The target is a peptidylprolyl isomerase from octopus, a member of the enzyme class that helps the peptide bonds before prolines switch between their cis and trans forms. The chain may be one domain of the full protein.

Target sequence: MKRLPQDIIPPLTFLCILVTLCHCEETTEPLENVKIEILKVSENCKRTVKRGDMLKVNYKGYLENGKVFDDSEKQKEPFEFQVDGGTMIKGWQLGLKGACRGETRKLIIPPKYGFGEYGNPAGIPGNSILTYVIEIVSIEDGPEIPDTFSLIDANDDKRLSKEEVQIFFREQDKTIGASNHIESMNLMFMYEDIDKDGYISHFEFNGPKHVEL

The site has two halves. One is a pocket walled by aromatic and other nonpolar side chains, among them the target's Y59, F69, F79, I89 and F115, with an acid, D70, at its edge and a loop running from Y118 to I124 beside it. The other is a helical surface, from F168 to Q172 and from E183 to E192, which mixes greasy residues such as L187, M188 and Y191 with acids and polar groups.

The binder is a minibinder of 69 residues with three helices. Helix 1 and helix 3 lie along the target's helical surface, helix 2 reaches the 118 to 124 loop, and the loop between helices 2 and 3 dips into the pocket.

Starting binder sequence: MKRTEEEEKEYLRELASKIISIMSALMDKDIDEEEREELKKELKELEEEFRKRSGQPQFDIKYIIFEVQ

In silico complex, binder last:
């Protein structure tokens, strides 16, 4: 141990050995983007999923250990949602665009586009990579997506401050007779302020928003 | 039918409020392990009911915040 490892490793290439060891493990690099695998192709793709579409899907979600954490078969009907409507994790919104009706996709979703470093305490560990198998049952036009981001962004600086978010939830609390606005603001920042700069950027925001072009 | 839909939204808001409170309490690292396990059990039951009533596949706090506003 004392000299054999260092004697075998040339001094000038110690950093190279570390880089070589990293190269040998390149196939285990952290997943940075949603990985998409098409499991069943559509026989006749006339329309692809786009922002704003109303989708009906069948799906099953898995943790890395293979445990099923979510399954649409518990419902009698396919699940319906609006693409970019704010009700789904960002990994779905990124991974389903361009899909055809009848297609089945396997999505491998890194934590930042899933449930983040905190997970869901009810059954999803923090920093979980998620695998979803999703069948596209139907694609229909959806309603206009509201620009909730701009409603919160009072000073129009294209990022959400804690104060702006807290004010938004405080107004909601008055409507429903609740007092959760501080908790809601704290949780939103824990899950959506990915770069931890104290603001939620337009990209980070997973709720309803208009596209910037 | 219309009245039922509005009553369902109000019930979902009440579930969401409870879920938010429990999730916030679970972020407190100072609660003891017995209390933490009890809160996790309650959260799982509330989230399962929310998903059944709303039809949503996600346990995401963001959905709860935006769907019931």
């Amino acid at each position: 141990m004392k000299r054999l490892p260092q004697d075998i490793i040339p001094p000038l290439t110690f950093l190279c050995i570390l880089v070589t060891l990293c190269h040998c493990e390149e196939t285990t690099e952290p997943l940075e983007n949603v990985k998409i695998e098409i499991l069943k192709v559509s026989e006749n793709c006339k329309r692809t999923v786009k922002r704003g579409d109303m989708l009906k899907v069948n799906y099953k979600g898995y943790l890395e250990n293979g445990k099923v954490f979510d399954d649409s078969e518990k419902q009698k009907e396919p699940f319906e949602f609006q693409v970019d409507g704010g009700t789904m994790i960002k990994g779905w919104q990124l991974g389903l665009k361009g899909a055809c009706r009848g297609e089945t996709r396997k999505l491998i979703i890194p934590p930042k586009y899933g449930f983040g470093e905190y997970g869901n305490p009810a059954g999803i560990p923090g920093n979980s990579i998620l695998t979803y198998v999703i069948e596209i049952v139907s694609i229909e036009d959806g309603p206009e997506i509201p620009d909730t981001f701009s409603l919160i962004d009072a000073n129009d600086d294209k990022r959400l401050s804690k104060e702006e978010v807290q004010i938004f939830f405080r107004e909601q609390d008055k409507t429903i007779g609740a007092s959760n606005h501080i908790e809601s603001m704290n949780l939103m920042f824990m899950y959506e302020d990915i770069d931890k700069d104290g603001y939620i950027s337009h990209f980070e925001f997973n709720g309803p928003k208009h596209v910037e072009l | 039918m219309k009245r039922t839909e509005e009553e369902e939204k109000e019930y979902l808001r009440e579930l969401a409020s409870k879920i938010i409170s429990i999730m916030s309490a679970l972020m407190d690292k100072d609660i003891d392990e017995e209390e933490r396990e009890e809160l996790k059990k309650e959260l799982k039951e509330l989230e399962e009911e929310f998903r059944k009533r709303s039809g949503q596949p996600q346990f995401d706090i963001k959905y709860i915040i935006f769907e019931v506003q």

The structures here are predicted, and each verdict on binding was computed from them; nothing was measured in a lab. Each round below tested one or two mutations on the baseline, meaning the best design so far.

The first round changed D to T at position 60 of the binder, in the loop just before helix 3. D60 only grazed the target's I89 and F115. Status of D60T: predicted affinity retained from the baseline, which stayed as it was. T60 had no lasting contact of its own, while the neighboring F59 picked up F115 and I61 let go of Y191. Probably there was too little contact at position 60 for its loss to matter.

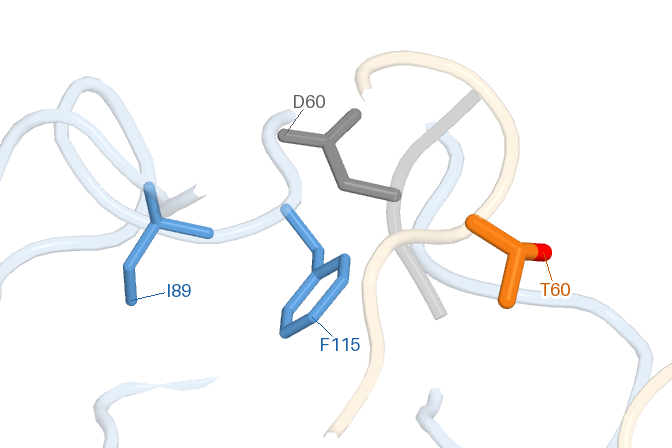
D60T on the binder, with the old side chain in gray, the new one in orange and the target's I89 and F115 in blue. Throughout, dashed lines are the polar contacts of just the one model drawn; the text goes by what most predictions agree on, which may be fewer bonds.

Next came I to A at position 20, in the middle of helix 1. I20 lay against the target's N180, E183 and L187. The I20A variant was predicted to bind the target less avidly than the baseline, so it was dropped. A20 made only faint contact with N180 and L187, and E183 was out of its reach. The likely reason is size: alanine is too small to fill the space isoleucine had covered.

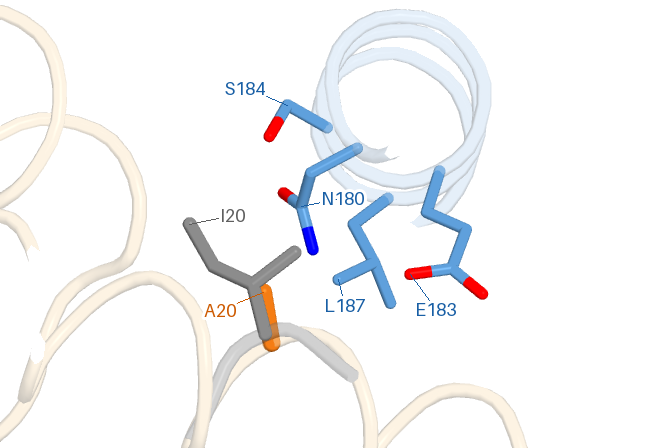
I20A on helix 1 of the binder, beside the target's N180, E183, S184 and L187.

The third round changed K to T at position 52, near the end of helix 2, where the lysine had no lasting contact with the target. So here's the deal with the K52T variant: it was predicted to bind about the same, and the baseline did not move. T52 had no lasting contact either, which fits a position that sits outside the working interface.

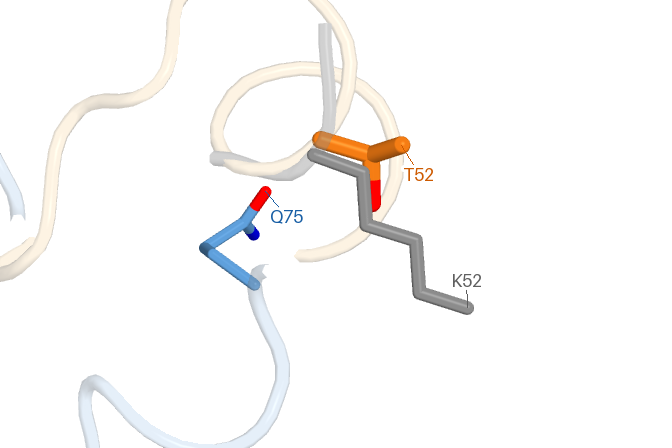
K52T on helix 2 of the binder, with the target's Q75 nearby.

Then F became L at position 66, on helix 3. F66 was buried against the target's T148, F205, G207 and P208. Swapped into the baseline, the F66L change was not predicted to alter binding, and F66 stayed. L66 held on to F205 and gained F169 but gave up the other three. Both side chains are large and nonpolar, which may be enough for this greasy patch.

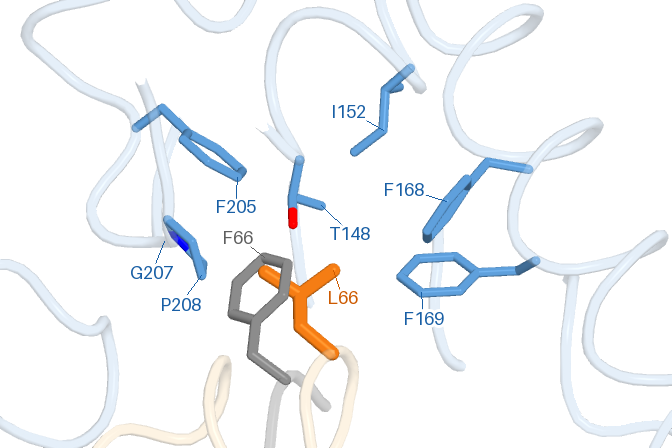
F66L on helix 3 of the binder, among the target's T148, F168, F169, F205 and P208.

The fifth round paired two mutations: K to M at position 62, on helix 3, and Q to L at position 69, at the tail end of the chain. K62 lay along the target's E192 and N206, and Q69 only brushed F168 and Q172. Status of K62M with Q69L: predicted affinity improved over the baseline, and both mutations were carried forward. M62 now lay against M188, E192 and F205, and L69 reached I176. Nonpolar side chains probably suit these neighbors better than polar ones, though the round can't say which mutation mattered more.

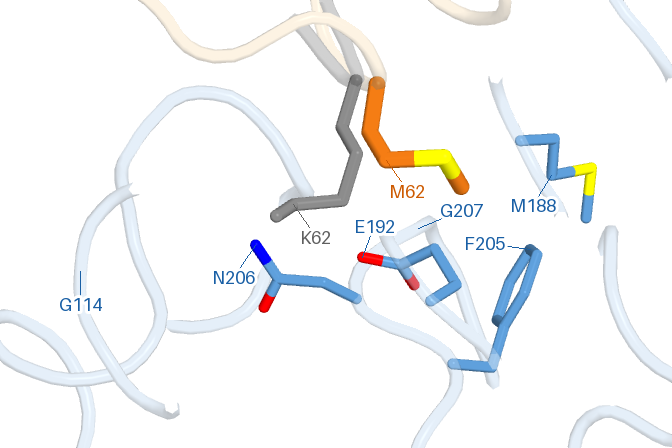
K62M on helix 3 of the binder, beside the target's M188, E192, F205 and N206.

On that new baseline, M became L at position 27, on helix 1, and P became K at position 57, in the pocket loop. M27 touched the target's Y118, L187, M190 and Y191, while P57 nestled among Y59, F79 and M88. The M27L and P57K variant was predicted to bind the target less avidly than the baseline, and neither mutation was kept. L27 kept only M190, and K57 had just a light touch on F79. A charged lysine is a plausible misfit in such an aromatic pocket, but the two effects can't be separated here.

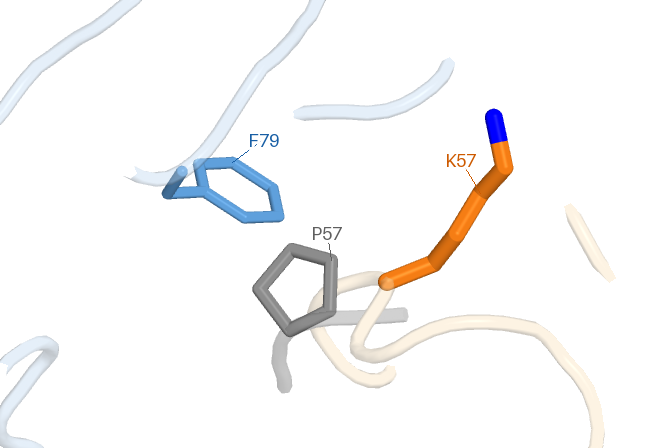
P57K in the pocket loop of the binder, near the target's F79, with the old binder laid onto the new pose.

The next round trimmed I to V at position 65, on helix 3. I65 sat against the target's F169, S184 and M188. So here's the deal with the I65V variant: it was predicted to bind the target about the same, and I65 remained. V65 kept F169 and S184 but lost M188. Valine is only slightly smaller and just as nonpolar, which may be why the change cost nothing visible.

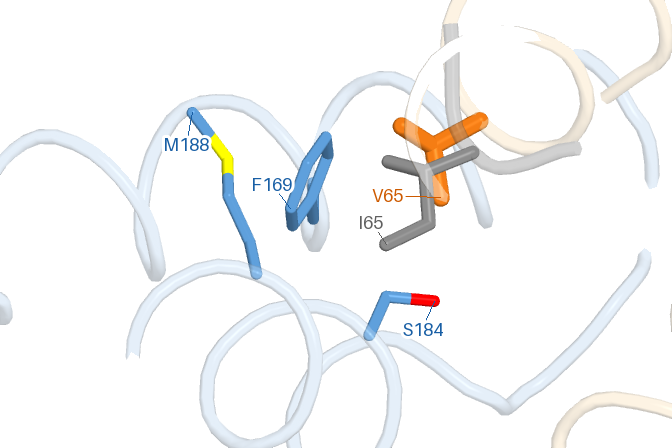
I65V on helix 3 of the binder, facing the target's F169, S184 and M188.

Two mutations then arrived together: M to W at position 23, on helix 1, and Q to Y at position 58, in the pocket loop. M23 lay against the target's L187 and Y191. Q58 touched F69, D70, F115 and I124, and its backbone hydrogen-bonded to D70. Swapped into the baseline, the M23W and Q58Y pair was predicted to boost binding, and both became part of the new baseline. W23 kept its old partners, added N120 and P121, and hydrogen-bonded to Y191. Y58 kept the backbone bond to D70, gave up F115 for N120, and hydrogen-bonded to the backbone of A122. Larger aromatic side chains that can also hydrogen-bond seem to suit this mixed surface, though credit can't be split between them.

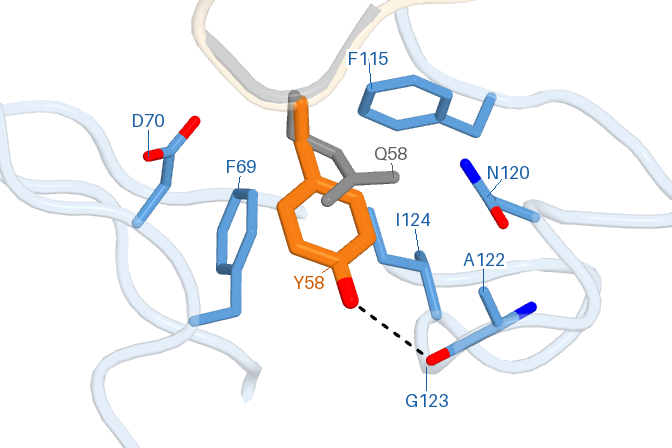
Q58Y in the pocket loop of the binder, surrounded by the target's F69, D70, N120, A122 and I124.

The ninth round changed E to A at position 47, on helix 2, and E to I at position 67, near the end of helix 3. E47 hydrogen-bonded to the target's N120 and lay against A122, while E67 skimmed G85, G86 and P208. Status of E47A with E67I: predicted affinity retained from the baseline, which was left unchanged. A47 only grazed A122 and I67 had no lasting contact, but R51 formed a salt bridge with D70 and Q56 hydrogen-bonded to the backbone of T87. Those gains may have offset the losses.

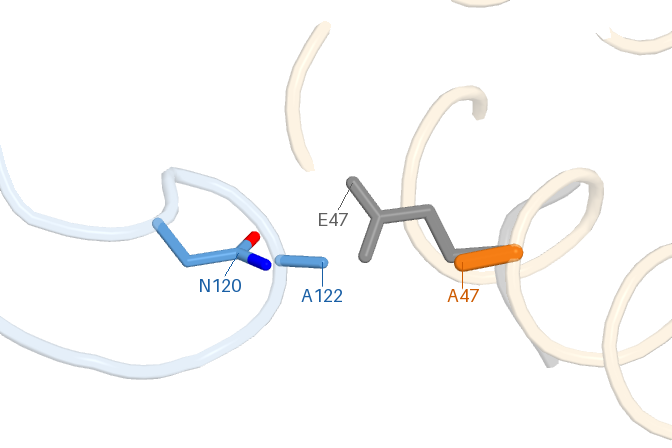
E47A on helix 2 of the binder, near the target's N120 and A122.

Position 20 came up again, this time I to K, with the isoleucine still against the target's N180, E183 and L187. The I20K variant was predicted to bind the target about as well as the baseline, and I20 stayed. K20 formed a salt bridge with E183 and hydrogen-bonded to S184. Lysine is long and positively charged, so it could plausibly make up for the lost greasy contact in a way that alanine could not.

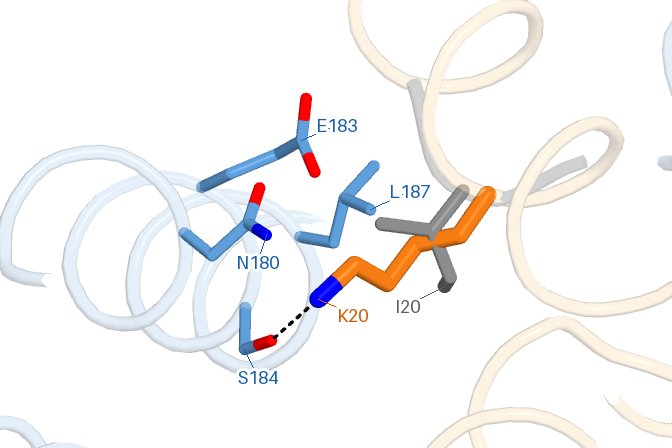
I20K on helix 1 of the binder, beside the target's N180, E183, S184 and L187.

Position 67 returned too, alone, with E to Y. E67 still only skimmed the target's G85, G86 and P208. So here's the deal with the E67Y variant: it was predicted to bind the target better, and Y67 joined the baseline. Oddly, Y67 showed no lasting contact with the target. Elsewhere, Q56 gained a hydrogen bond to the backbone of T87 and L69 gained F168, while I20 lost L187. These contacts don't clearly explain the gain.

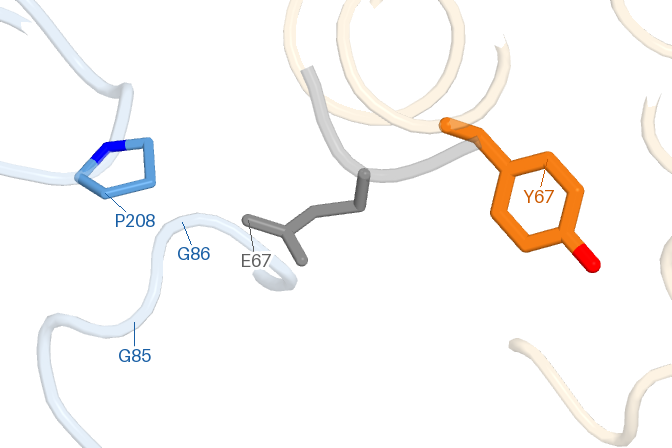
E67Y near the end of helix 3 of the binder, with the target's G85, G86 and P208.

The twelfth round changed Q to N at position 56, in the pocket loop. Q56 lay against the target's F79 and hydrogen-bonded to the backbone of T87. Swapped into the baseline, the Q56N change was predicted to impair binding, and Q56 stayed. N56 made only weak contact with F79 and E80, and the bond to T87 was gone. Asparagine has the same amide group on a shorter side chain, so it probably falls short.

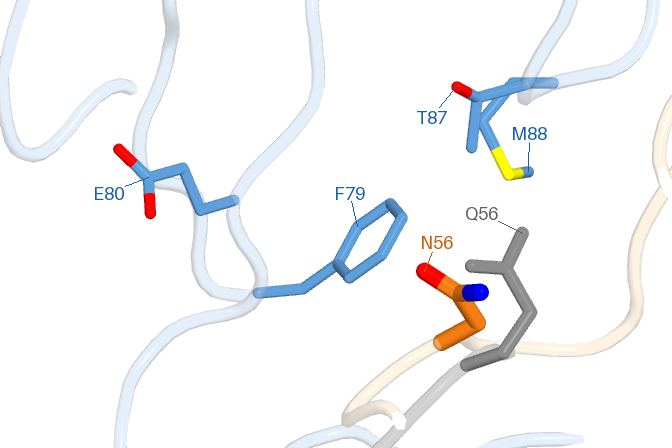
Q56N in the pocket loop of the binder, beside the target's F79, E80, T87 and M88.

D to T at position 60 was then tried on the newer baseline, where D60 lay more firmly against the target's I89 and F115. Status of D60T: predicted affinity retained from the baseline, and D60 remained. T60 kept F115 and lost I89. The Q56 bond to T87 also vanished, yet the prediction held, which suggests that this bond alone doesn't decide the outcome.

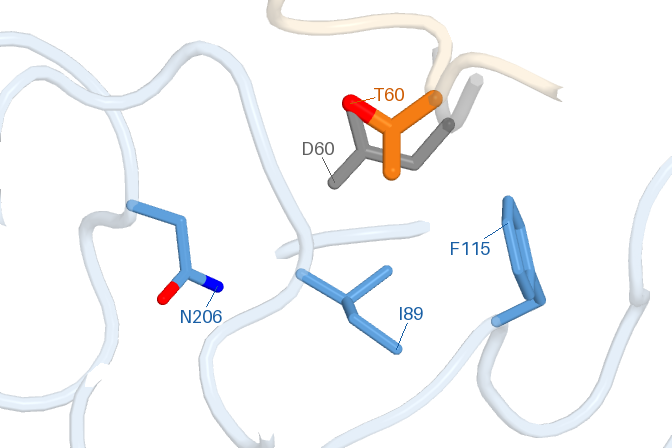
D60T on the newer baseline, near the target's I89, F115 and N206.

The same D to T at position 60 was next joined by E to V at position 47. E47 hydrogen-bonded to the target's N120 and touched A122; D60 touched I89 and F115. The E47V and D60T variant was predicted to bind the target about as well as the baseline, so neither was adopted. V47 kept A122 without the bond to N120, T60 kept F115, and R51 formed a salt bridge with D70. That salt bridge may have covered for the lost hydrogen bond.

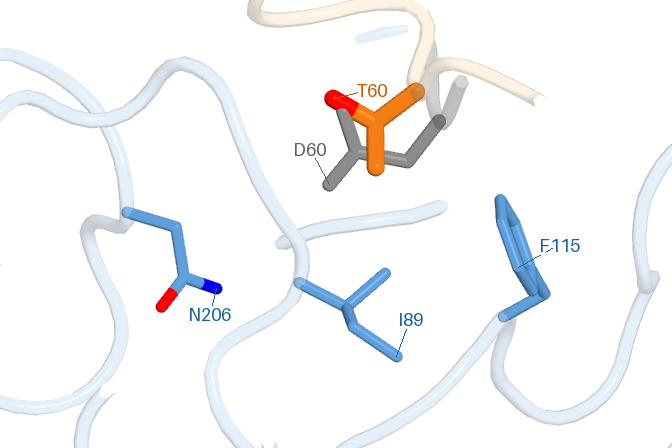
D60T from the pair with E47V, near the target's I89, F115 and N206.

The following round combined M to L at position 27, on helix 1, with Y to Q at position 63, on helix 3. M27 lay against the target's M190, and Y63 against T87. So here's the deal with the M27L and Y63Q variant: it was predicted to bind the target worse, and both were dropped. L27 kept M190 and added Y191, and Q63 still touched T87. The losses lay elsewhere, with S24 leaving L187 and E47 leaving A122, so the direct contacts don't explain the drop.

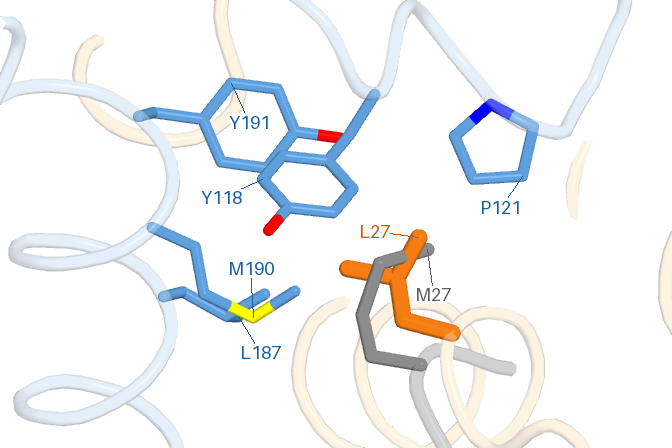
M27L on helix 1 of the binder, among the target's Y118, P121, L187, M190 and Y191.

After that, S became L at position 17, on helix 1, together with Q to N at position 56. S17 hydrogen-bonded to the target's N180, while Q56 held F79 and the backbone of T87. Swapped into the baseline, the S17L and Q56N pair was predicted to impair binding, and neither was kept. L17 still had a backbone hydrogen bond to N180, but N56 again barely met F79. The shorter side chain at 56 is a likely contributor; the part played by S17L is unclear.

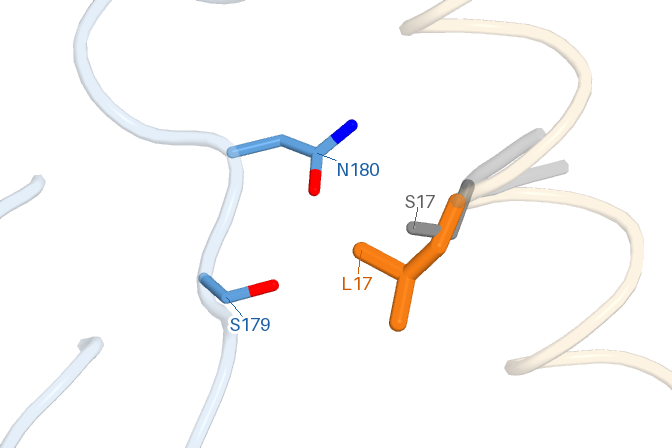
S17L on helix 1 of the binder, beside the target's S179 and N180.

R to K at position 13, early in helix 1, was the next mutation. R13 made only passing contact with the target's I176. Status of R13K: predicted affinity retained from the baseline, and R13 stayed. K13 had no lasting contact. The positive charge was preserved and there was little contact to lose, which fits the flat result.

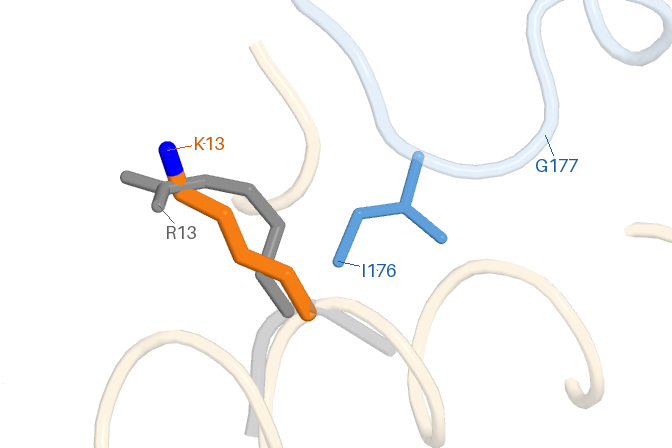
R13K on helix 1 of the binder, near the target's I176 and G177.

That closed the run. The best design was the one that emerged from the E67Y round, carrying M23W, Q58Y, K62M, E67Y and Q69L. It was predicted to bind far better than the starting binder, with a confidently modelled interface.

Final binder sequence: MKRTEEEEKEYLRELASKIISIWSALMDKDIDEEEREELKKELKELEEEFRKRSGQPYFDIMYIIFYVL

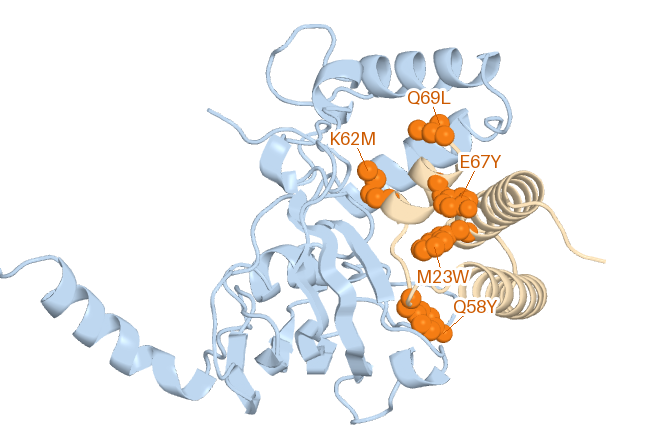
The whole final complex, with the target in pale blue, the binder in pale orange and the side chains that differ from the start as orange spheres.

What does this target want from a binder? The predictions favor a broad greasy face on helices 1 and 3, plus a loop that fits the aromatic pocket. On helix 1, position 20 needs reach: isoleucine or lysine served, and alanine was too small. Tryptophan at 23 and tyrosine at 58 look like good choices for the surface around N120, P121 and Y191 and for the pocket edge by D70, though they were only tested together. The same caution applies to methionine at 62 and leucine at 69, which favor nonpolar contact with M188, F205 and the 168 to 176 stretch.

In the pocket loop, glutamine at 56 is worth keeping, since asparagine lowered the prediction alone and again in a pair, each time with weaker contact to F79. Proline at 57 and methionine at 27 are sensible to keep, but their replacements were only tried alongside other mutations. Positions 65 and 66 want nonpolar bulk and tolerate a modest trim. Positions 13, 52 and 60 accepted their substitutions without a predicted cost, and position 47 did so in pairs, so these are places to adjust other properties. Tyrosine at 67 helped for reasons the contacts don't show. Above all, the predictions advise against shortening side chains that reach the target at 20 and 56, and they hint that a charge placed among the pocket's aromatics is a poor bet.